The binder covered a surface of a bacterial N-acetyltransferase formed by loops and adjoining helices, where aromatic side chains lay among acidic residues and exposed backbone.

Target sequence: MEGEFYIATEREKMDTPFIHKYLSENSYWAKGRTMELVLKSMENSLCFGVFNKNDQQVAFARLVTDYVVFAWLMDVFVDSEYASQGIGKMLVRHIVQLPELRNVNGIGLRTNDAHGFYEKFGFEKISEPQTWMLRKNK

Starting nanobody (VHH) sequence: EVQLVESGGGLVQAGGSLRLSCAASGSNLGISFNRWYRQAPGKQRELVASISPGGNTNYVDSVKGRFTISRDNAENTLYLQMNSLKPEDTAVYYCWDLPNELTDDTYWGQGTQVTVSS

Here is the predicted structure of the unmutated complex.
Amino acid sequence: MEGEFYIATEREKMDTPFIHKYLSENSYWAKGRTMELVLKSMENSLCFGVFNKNDQQVAFARLVTDYVVFAWLMDVFVDSEYASQGIGKMLVRHIVQLPELRNVNGIGLRTNDAHGFYEKFGFEKISEPQTWMLRKNK
Amino acid sequence: EVQLVESGGGLVQAGGSLRLSCAASGSNLGISFNRWYRQAPGKQRELVASISPGGNTNYVDSVKGRFTISRDNAENTLYLQMNSLKPEDTAVYYCWDLPNELTDDTYWGQGTQVTVSS
Repeated sequence: MEGEFYIATEREKMDTPFIHKYLSENSYWAKGRTMELVLKSMENSLCFGVFNKNDQQVAFARLVTDYVVFAWLMDVFVDSEYASQGIGKMLVRHIVQLPELRNVNGIGLRTNDAHGFYEKFGFEKISEPQTWMLRKNK
Repeated sequence: EVQLVESGGGLVQAGGSLRLSCAASGSNLGISFNRWYRQAPGKQRELVASISPGGNTNYVDSVKGRFTISRDNAENTLYLQMNSLKPEDTAVYYCWDLPNELTDDTYWGQGTQVTVSS
């Protein structure tokens, strides 16, 4: 499948209407997210887009990181019309192999339904959940 | 393992209504992509309706306003309400499930026959 899809990280290549529509309308985790909030999250993340040969965006992910201590993978999706073509695997493999993260101990994420998929890339359930704390705003 | 079982097909006169059901196990339809497809004799299988994890629905033009796709999360069941049926709606209808778009796994039901008589 060489050359059918490519990854880009330039903000100007990101199809923001596509990303917003998917997150706001199709996702279970970001339903109703406004364009303003999508743009703000992208401005504060390292963004990844997957594009087909016609330069149309078919997948997205963003990584919140300081390149030193913390990395958190968020808003990962593939357009359902392009499912079953290995795009999710291509995208996540690229991210976990980033040389920019060489100093970070690991990449975190949360998922309701894709544990088996992420385990193929070395993700594991947190072994010491008692060391994690959350303060809810609401 | 994901299993999909359709029901609710049958013979109906033109102008009538049917509701198709697709009961799922091994997948949570509330966070899946789901579709109904149909295949008439001698034709290729075609998309009829879709519903996203977030609840966004889409329809092929020939069924807009007549068909409604929906889910009951408590019953883990996908529905297709078909009203104002026409003879050209005659086909085998298939339920389709993509549990997660990051993977390559999709699942099909066995199909249910809908026959619309004039």

Numbering ran sequentially along each chain. The binder's CDR1 met target Y22, Y28 and D113, its CDR2 lay against target E25 and N26, and its CDR3 reached target V76 to V78, S84 and F117. All structures and changes in binding described here were computed, not measured.

## Design 1: S52H

S52H left the predicted hold on the target looser than that of the starting design. Binder S52, in CDR2, had hydrogen-bonded to target N26 and the E25 backbone. The histidine variant could not be placed reliably, but a ring probably fitted poorly where a small hydroxyl had served.

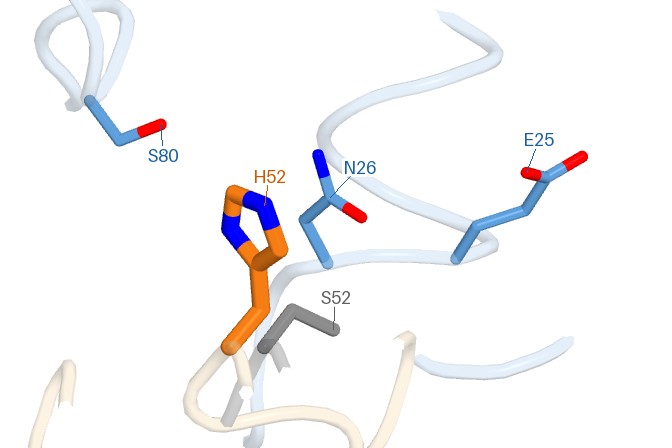
S52H beside target E25, N26 and S80, with the old side chain gray, the new one orange and target residues blue. The close-ups each come from a single predicted structure, whose polar contacts are dashed; the text goes by what most predictions agree on, which may be fewer bonds.

## Design 2: S52I

After S52I, predicted binding was reduced. Its contacts were uncertain, although an isoleucine side chain cannot form serine's hydrogen bonds. With both a polar and a nonpolar replacement disfavored, the position seemed to need small size as well as polarity.

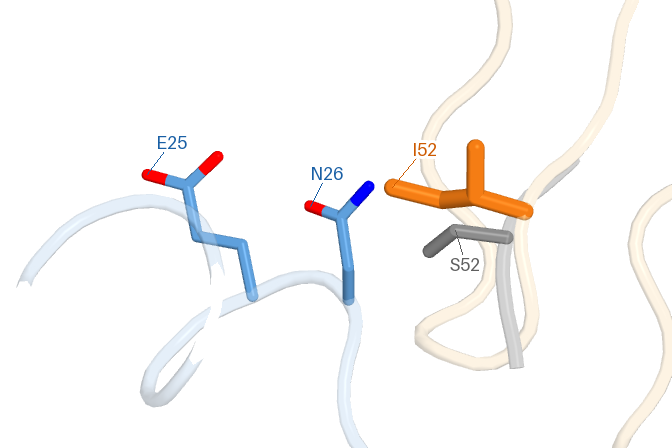
S52I beside target E25 and N26.

## Design 3: G54L+N100E+D105N

The binder bearing G54L+N100E+D105N underperformed the running best in the prediction. The binder's G54 backbone had hydrogen-bonded to target N26 and K31, its N100 had bonded to target D113, and its D105 had only grazed target S84. No dependable structure emerged. Crowding at position 54 and repulsion between glutamate and target D113 were both plausible causes.

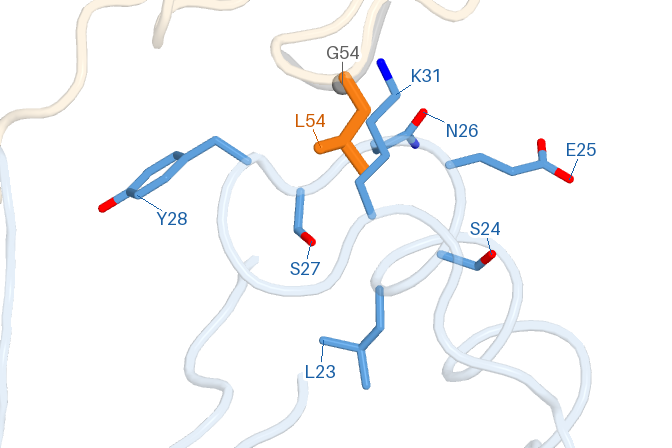
G54L, overlaid on the earlier pose, near target E25, N26 and K31.

## Design 4: G54Y+L98K+D105N

G54Y+L98K+D105N loosened the modelled hold. Binder L98 had rested against target S80 and A83, where lysine's charge might be poorly accommodated, and the backbone-bonded G54 was again replaced. The new arrangement was unresolved, and no single substitution could be blamed.

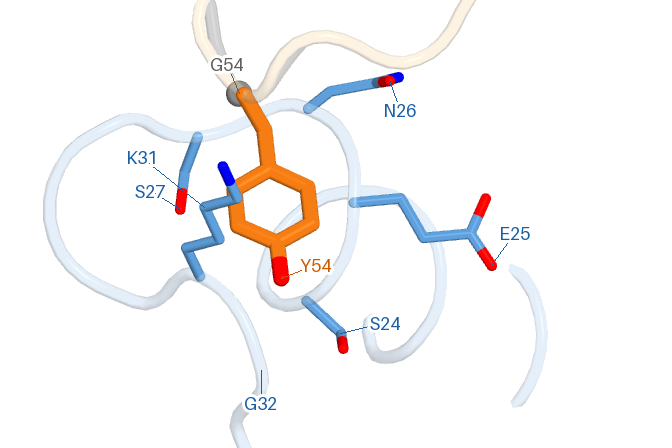
G54Y, overlaid on the earlier pose, near target N26, K31 and G32.

## Design 5: L98F

After L98F, computed binding was reduced. The side chain stayed hydrophobic, but its placement was uncertain. The space that leucine occupied beside target S80 and A83 may have been unsuited to a larger, rigid ring.

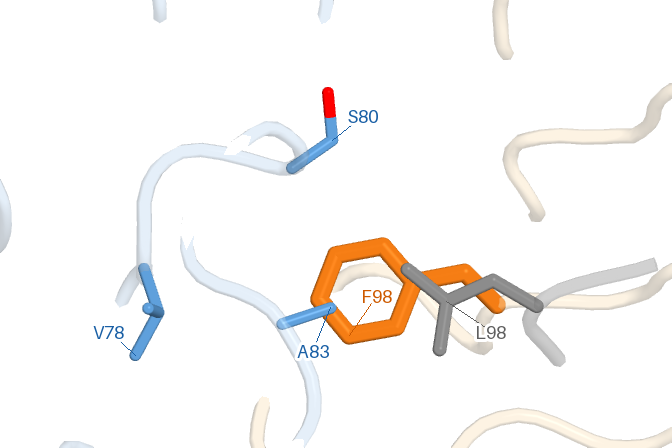
L98F beside target V78, S80 and A83.

## Design 6: G54Y+G55L+L98F

The binder bearing G54Y+G55L+L98F was predicted to underperform the running best, and its geometry was unclear. Binder G55 had made only marginal contact with target E25. Replacing consecutive glycines could have strained CDR2, but L98F, already unfavorable alone, might have accounted for the loss.

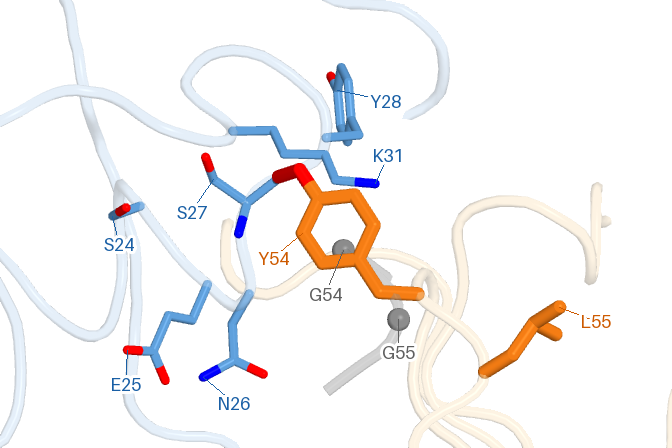
G54Y+G55L near target E25, N26, Y28 and K31.

## Design 7: I31Y

I31Y tightened the predicted hold and was carried forward. In CDR1, isoleucine had packed against target Y28 and D113. Tyrosine kept both contacts and also reached target N112. A broad ring with a polar tip plausibly suited this partly aromatic, partly polar patch.

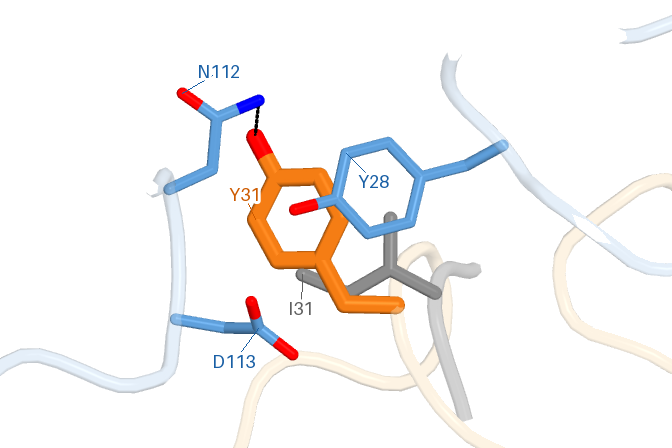
I31Y beside target Y28, N112 and D113.

## Design 8: F33M+N56S+L98F

After F33M+N56S+L98F, predicted binding fell far below that of the running best. Binder F33 had lain against target Y22, N26 and S80, while binder N56 had touched target E25 and hydrogen-bonded to N26. No new contacts could be assigned. Removing the ring and shortening the polar side chain may have compounded the cost of L98F.

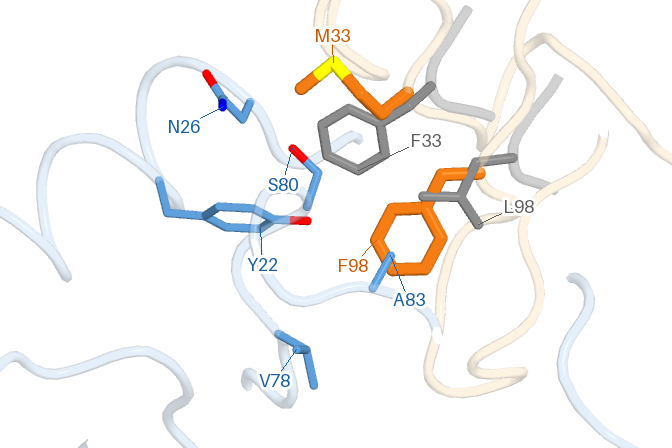
F33M+L98F near target Y22, N26, S80 and A83.

## Design 9: E101M

The binder bearing E101M underperformed the running best in the model. In CDR3, glutamate had hydrogen-bonded to target Y22 and touched V78, whereas methionine lay against target Y22, W29 and F77. Binder N100 gained a bond to the target D113 backbone, but binder L102 lost contact with target F77. The new hydrophobic packing apparently did not repay what was lost.

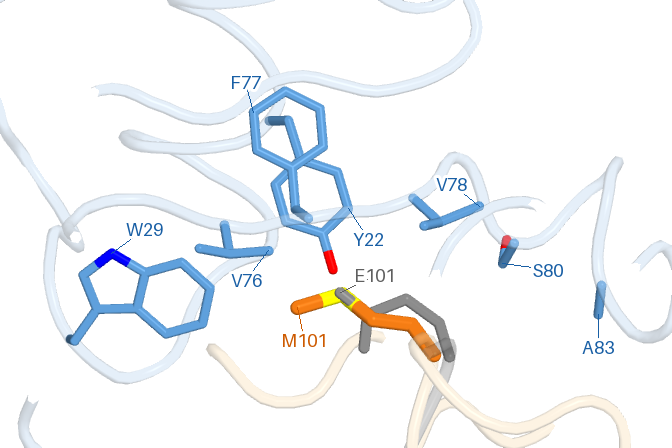
E101M among target Y22, W29, F77 and V78.

## Design 10: N56I+N100E+E101N

N56I+N100E+E101N left the predicted hold much looser. The original side chains had hydrogen-bonded to target N26, D113 and Y22, respectively. The variant had no trustworthy pose, but disturbing these bonds together while placing an acid near target D113 offered a possible explanation.

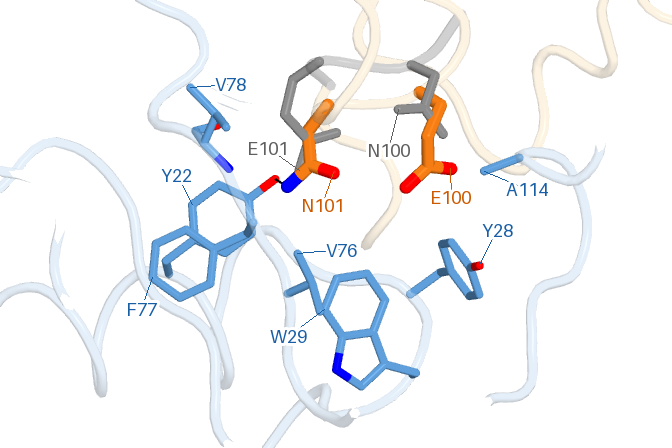
N100E+E101N near target Y22, W29, V78 and A114.

## Design 11: Y31M

After Y31M, modelled binding was reduced. Tyrosine had spanned target Y28, N112 and D113, and where methionine settled was unclear. Like the original isoleucine, it lacked the ring and hydroxyl that this patch appeared to prefer.

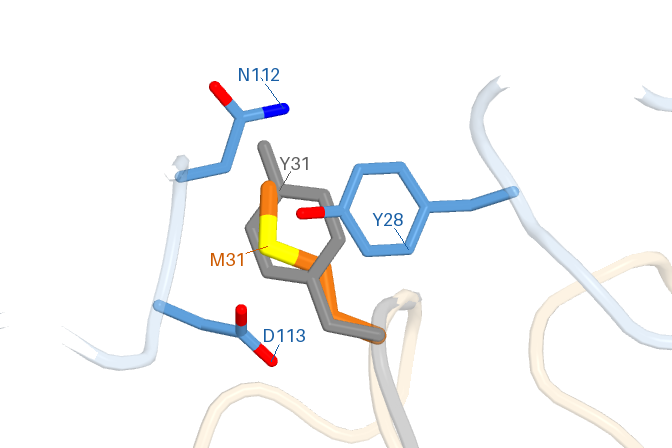
Y31M beside target Y28, N112 and D113.

## Design 12: G54R+L98G+T106V

The binder bearing G54R+L98G+T106V was predicted to fall far short of the running best and could not be positioned with confidence. Arginine may have crowded the close backbone approach to target N26 and K31, while glycine removed the side chain that had covered target S80 and A83. Binder T106 had merely brushed target S84.

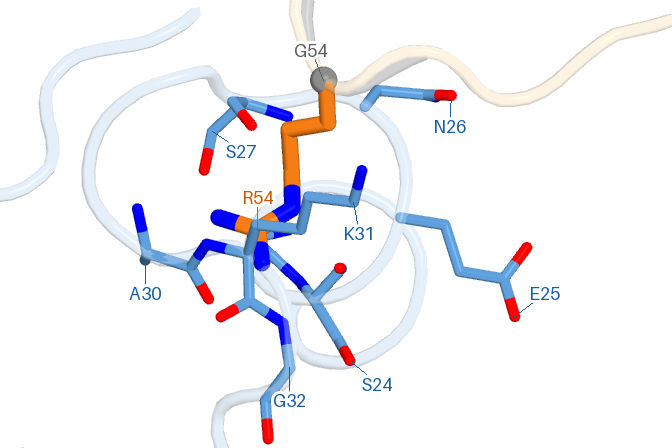
G54R, overlaid on the earlier pose, near target N26, A30 and K31.

## Design 13: F33S+S52R+P53F

F33S+S52R+P53F greatly loosened the computed hold. Binder F33 and S52 had both contacted target N26, and binder P53 had rested on target Y28. The new interface was undetermined, but the substitutions probably removed useful aromatic packing while overfilling the space around CDR2.

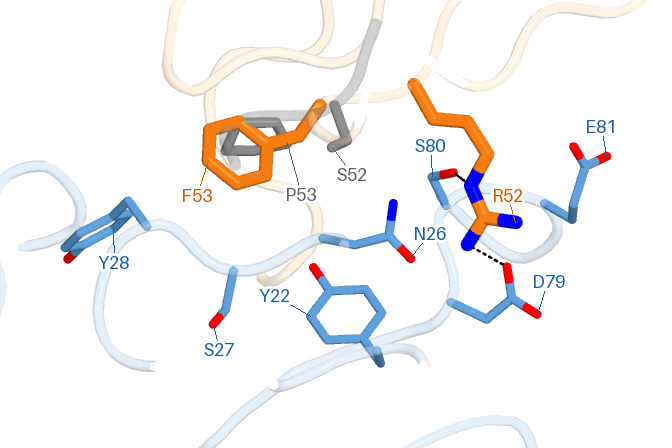
S52R+P53F near target Y22, N26, Y28 and S80.

## Design 14: F33W

After F33W, predicted binding improved, and the substitution joined I31Y in the running best. Tryptophan preserved phenylalanine's packing against target Y22, N26 and S80 and added a hydrogen bond to Y22. Binder S52 also gained a bond to the target N26 backbone. The indole likely helped by combining an aromatic face with a hydrogen-bond donor.

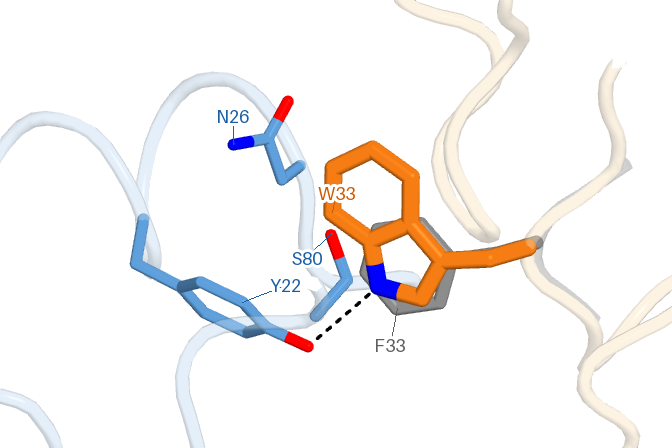
F33W beside target Y22, N26 and S80.

## Design 15: T103S+D104E+T106V

The binder bearing T103S+D104E+T106V outperformed the running best in the prediction, and all three substitutions were kept. Binder T103 had touched target F117. Serine instead lay against target V78 and A83 and hydrogen-bonded to the V78 and S84 backbones. Binder D104 had bonded to target S84 and the Q85 and G86 backbones. The longer glutamate held S84 through its own backbone, packed against target K89 and F117, and formed a salt bridge with K89. Binder position 106 remained peripheral.

Elsewhere, binder E101 lost its bond to target Y22 but gained contact with W29 and a backbone bond to V78. Binder N100 exchanged its bond to target D113 for packing against A114, and binder N56 lost contact with target E25. The salt bridge and backbone pairing may have outweighed these losses, although no substitution was tested alone.

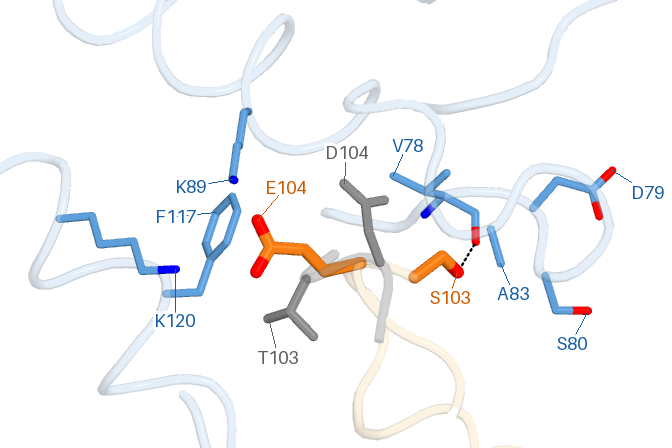
T103S+D104E near target V78, A83, K89 and F117.

## Design 16: N56I

N56I left the predicted hold looser than that of the running best. Asparagine had hydrogen-bonded to target N26, whereas isoleucine only rested against target E25. A nonpolar contact seemed a poor exchange on this polar edge.

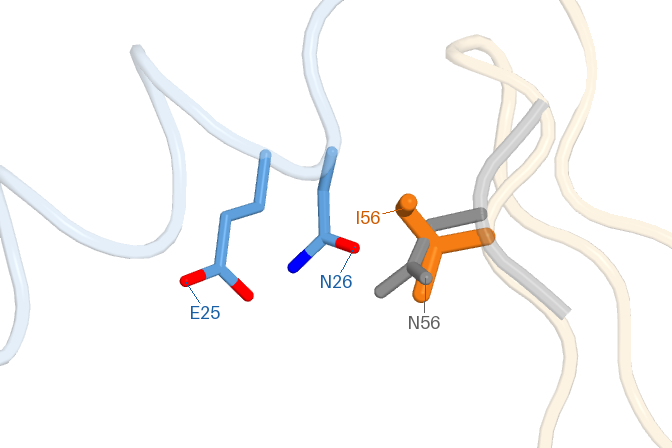
N56I beside target E25 and N26.

## The final design and the target's preferences

Design 15, carrying I31Y+F33W+T103S+D104E+T106V, was the best overall. It was predicted to bind far better than the starting design, with moderate confidence in its interface.

Final sequence: EVQLVESGGGLVQAGGSLRLSCAASGSNLGYSWNRWYRQAPGKQRELVASISPGGNTNYVDSVKGRFTISRDNAENTLYLQMNSLKPEDTAVYYCWDLPNELSEDVYWGQGTQVTVSS

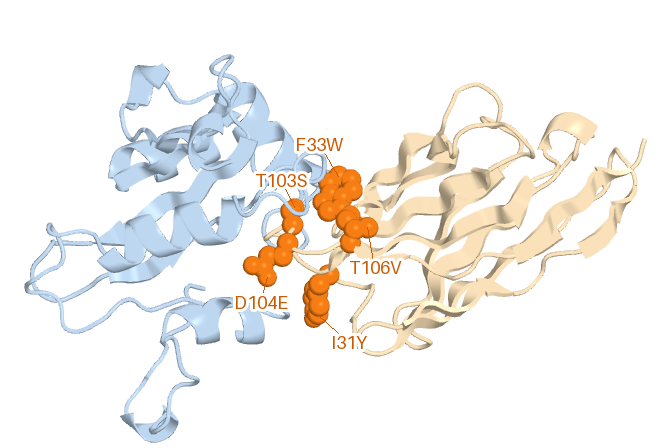
The final complex, with the target pale blue, the binder pale orange and the substituted side chains as orange spheres.

In the binder's CDR1, the predictions favored aromatic side chains with polar groups: Y31 across target Y28, N112 and D113, and W33 bonded to target Y22. In CDR2, they favored keeping the small, polar S52 and the amide of N56 against target N26. Binder P53 and G54 also appeared worth retaining, although they were changed only in combinations.

In CDR3, the predictions favored leucine at 98, glutamate at 101, and S103 together with E104, which followed the target backbone and placed an acid beside target K89. Binder R35, paired with target E81, and binder L102, against target F117 and Y118, also carried the interface but were never varied. The changes to avoid, as modelled, were added bulk at binder positions 52 to 54, loss of the ring at 31 or probably 33, phenylalanine at 98, nonpolar replacements at 56 or 101, and possibly an acid at 100.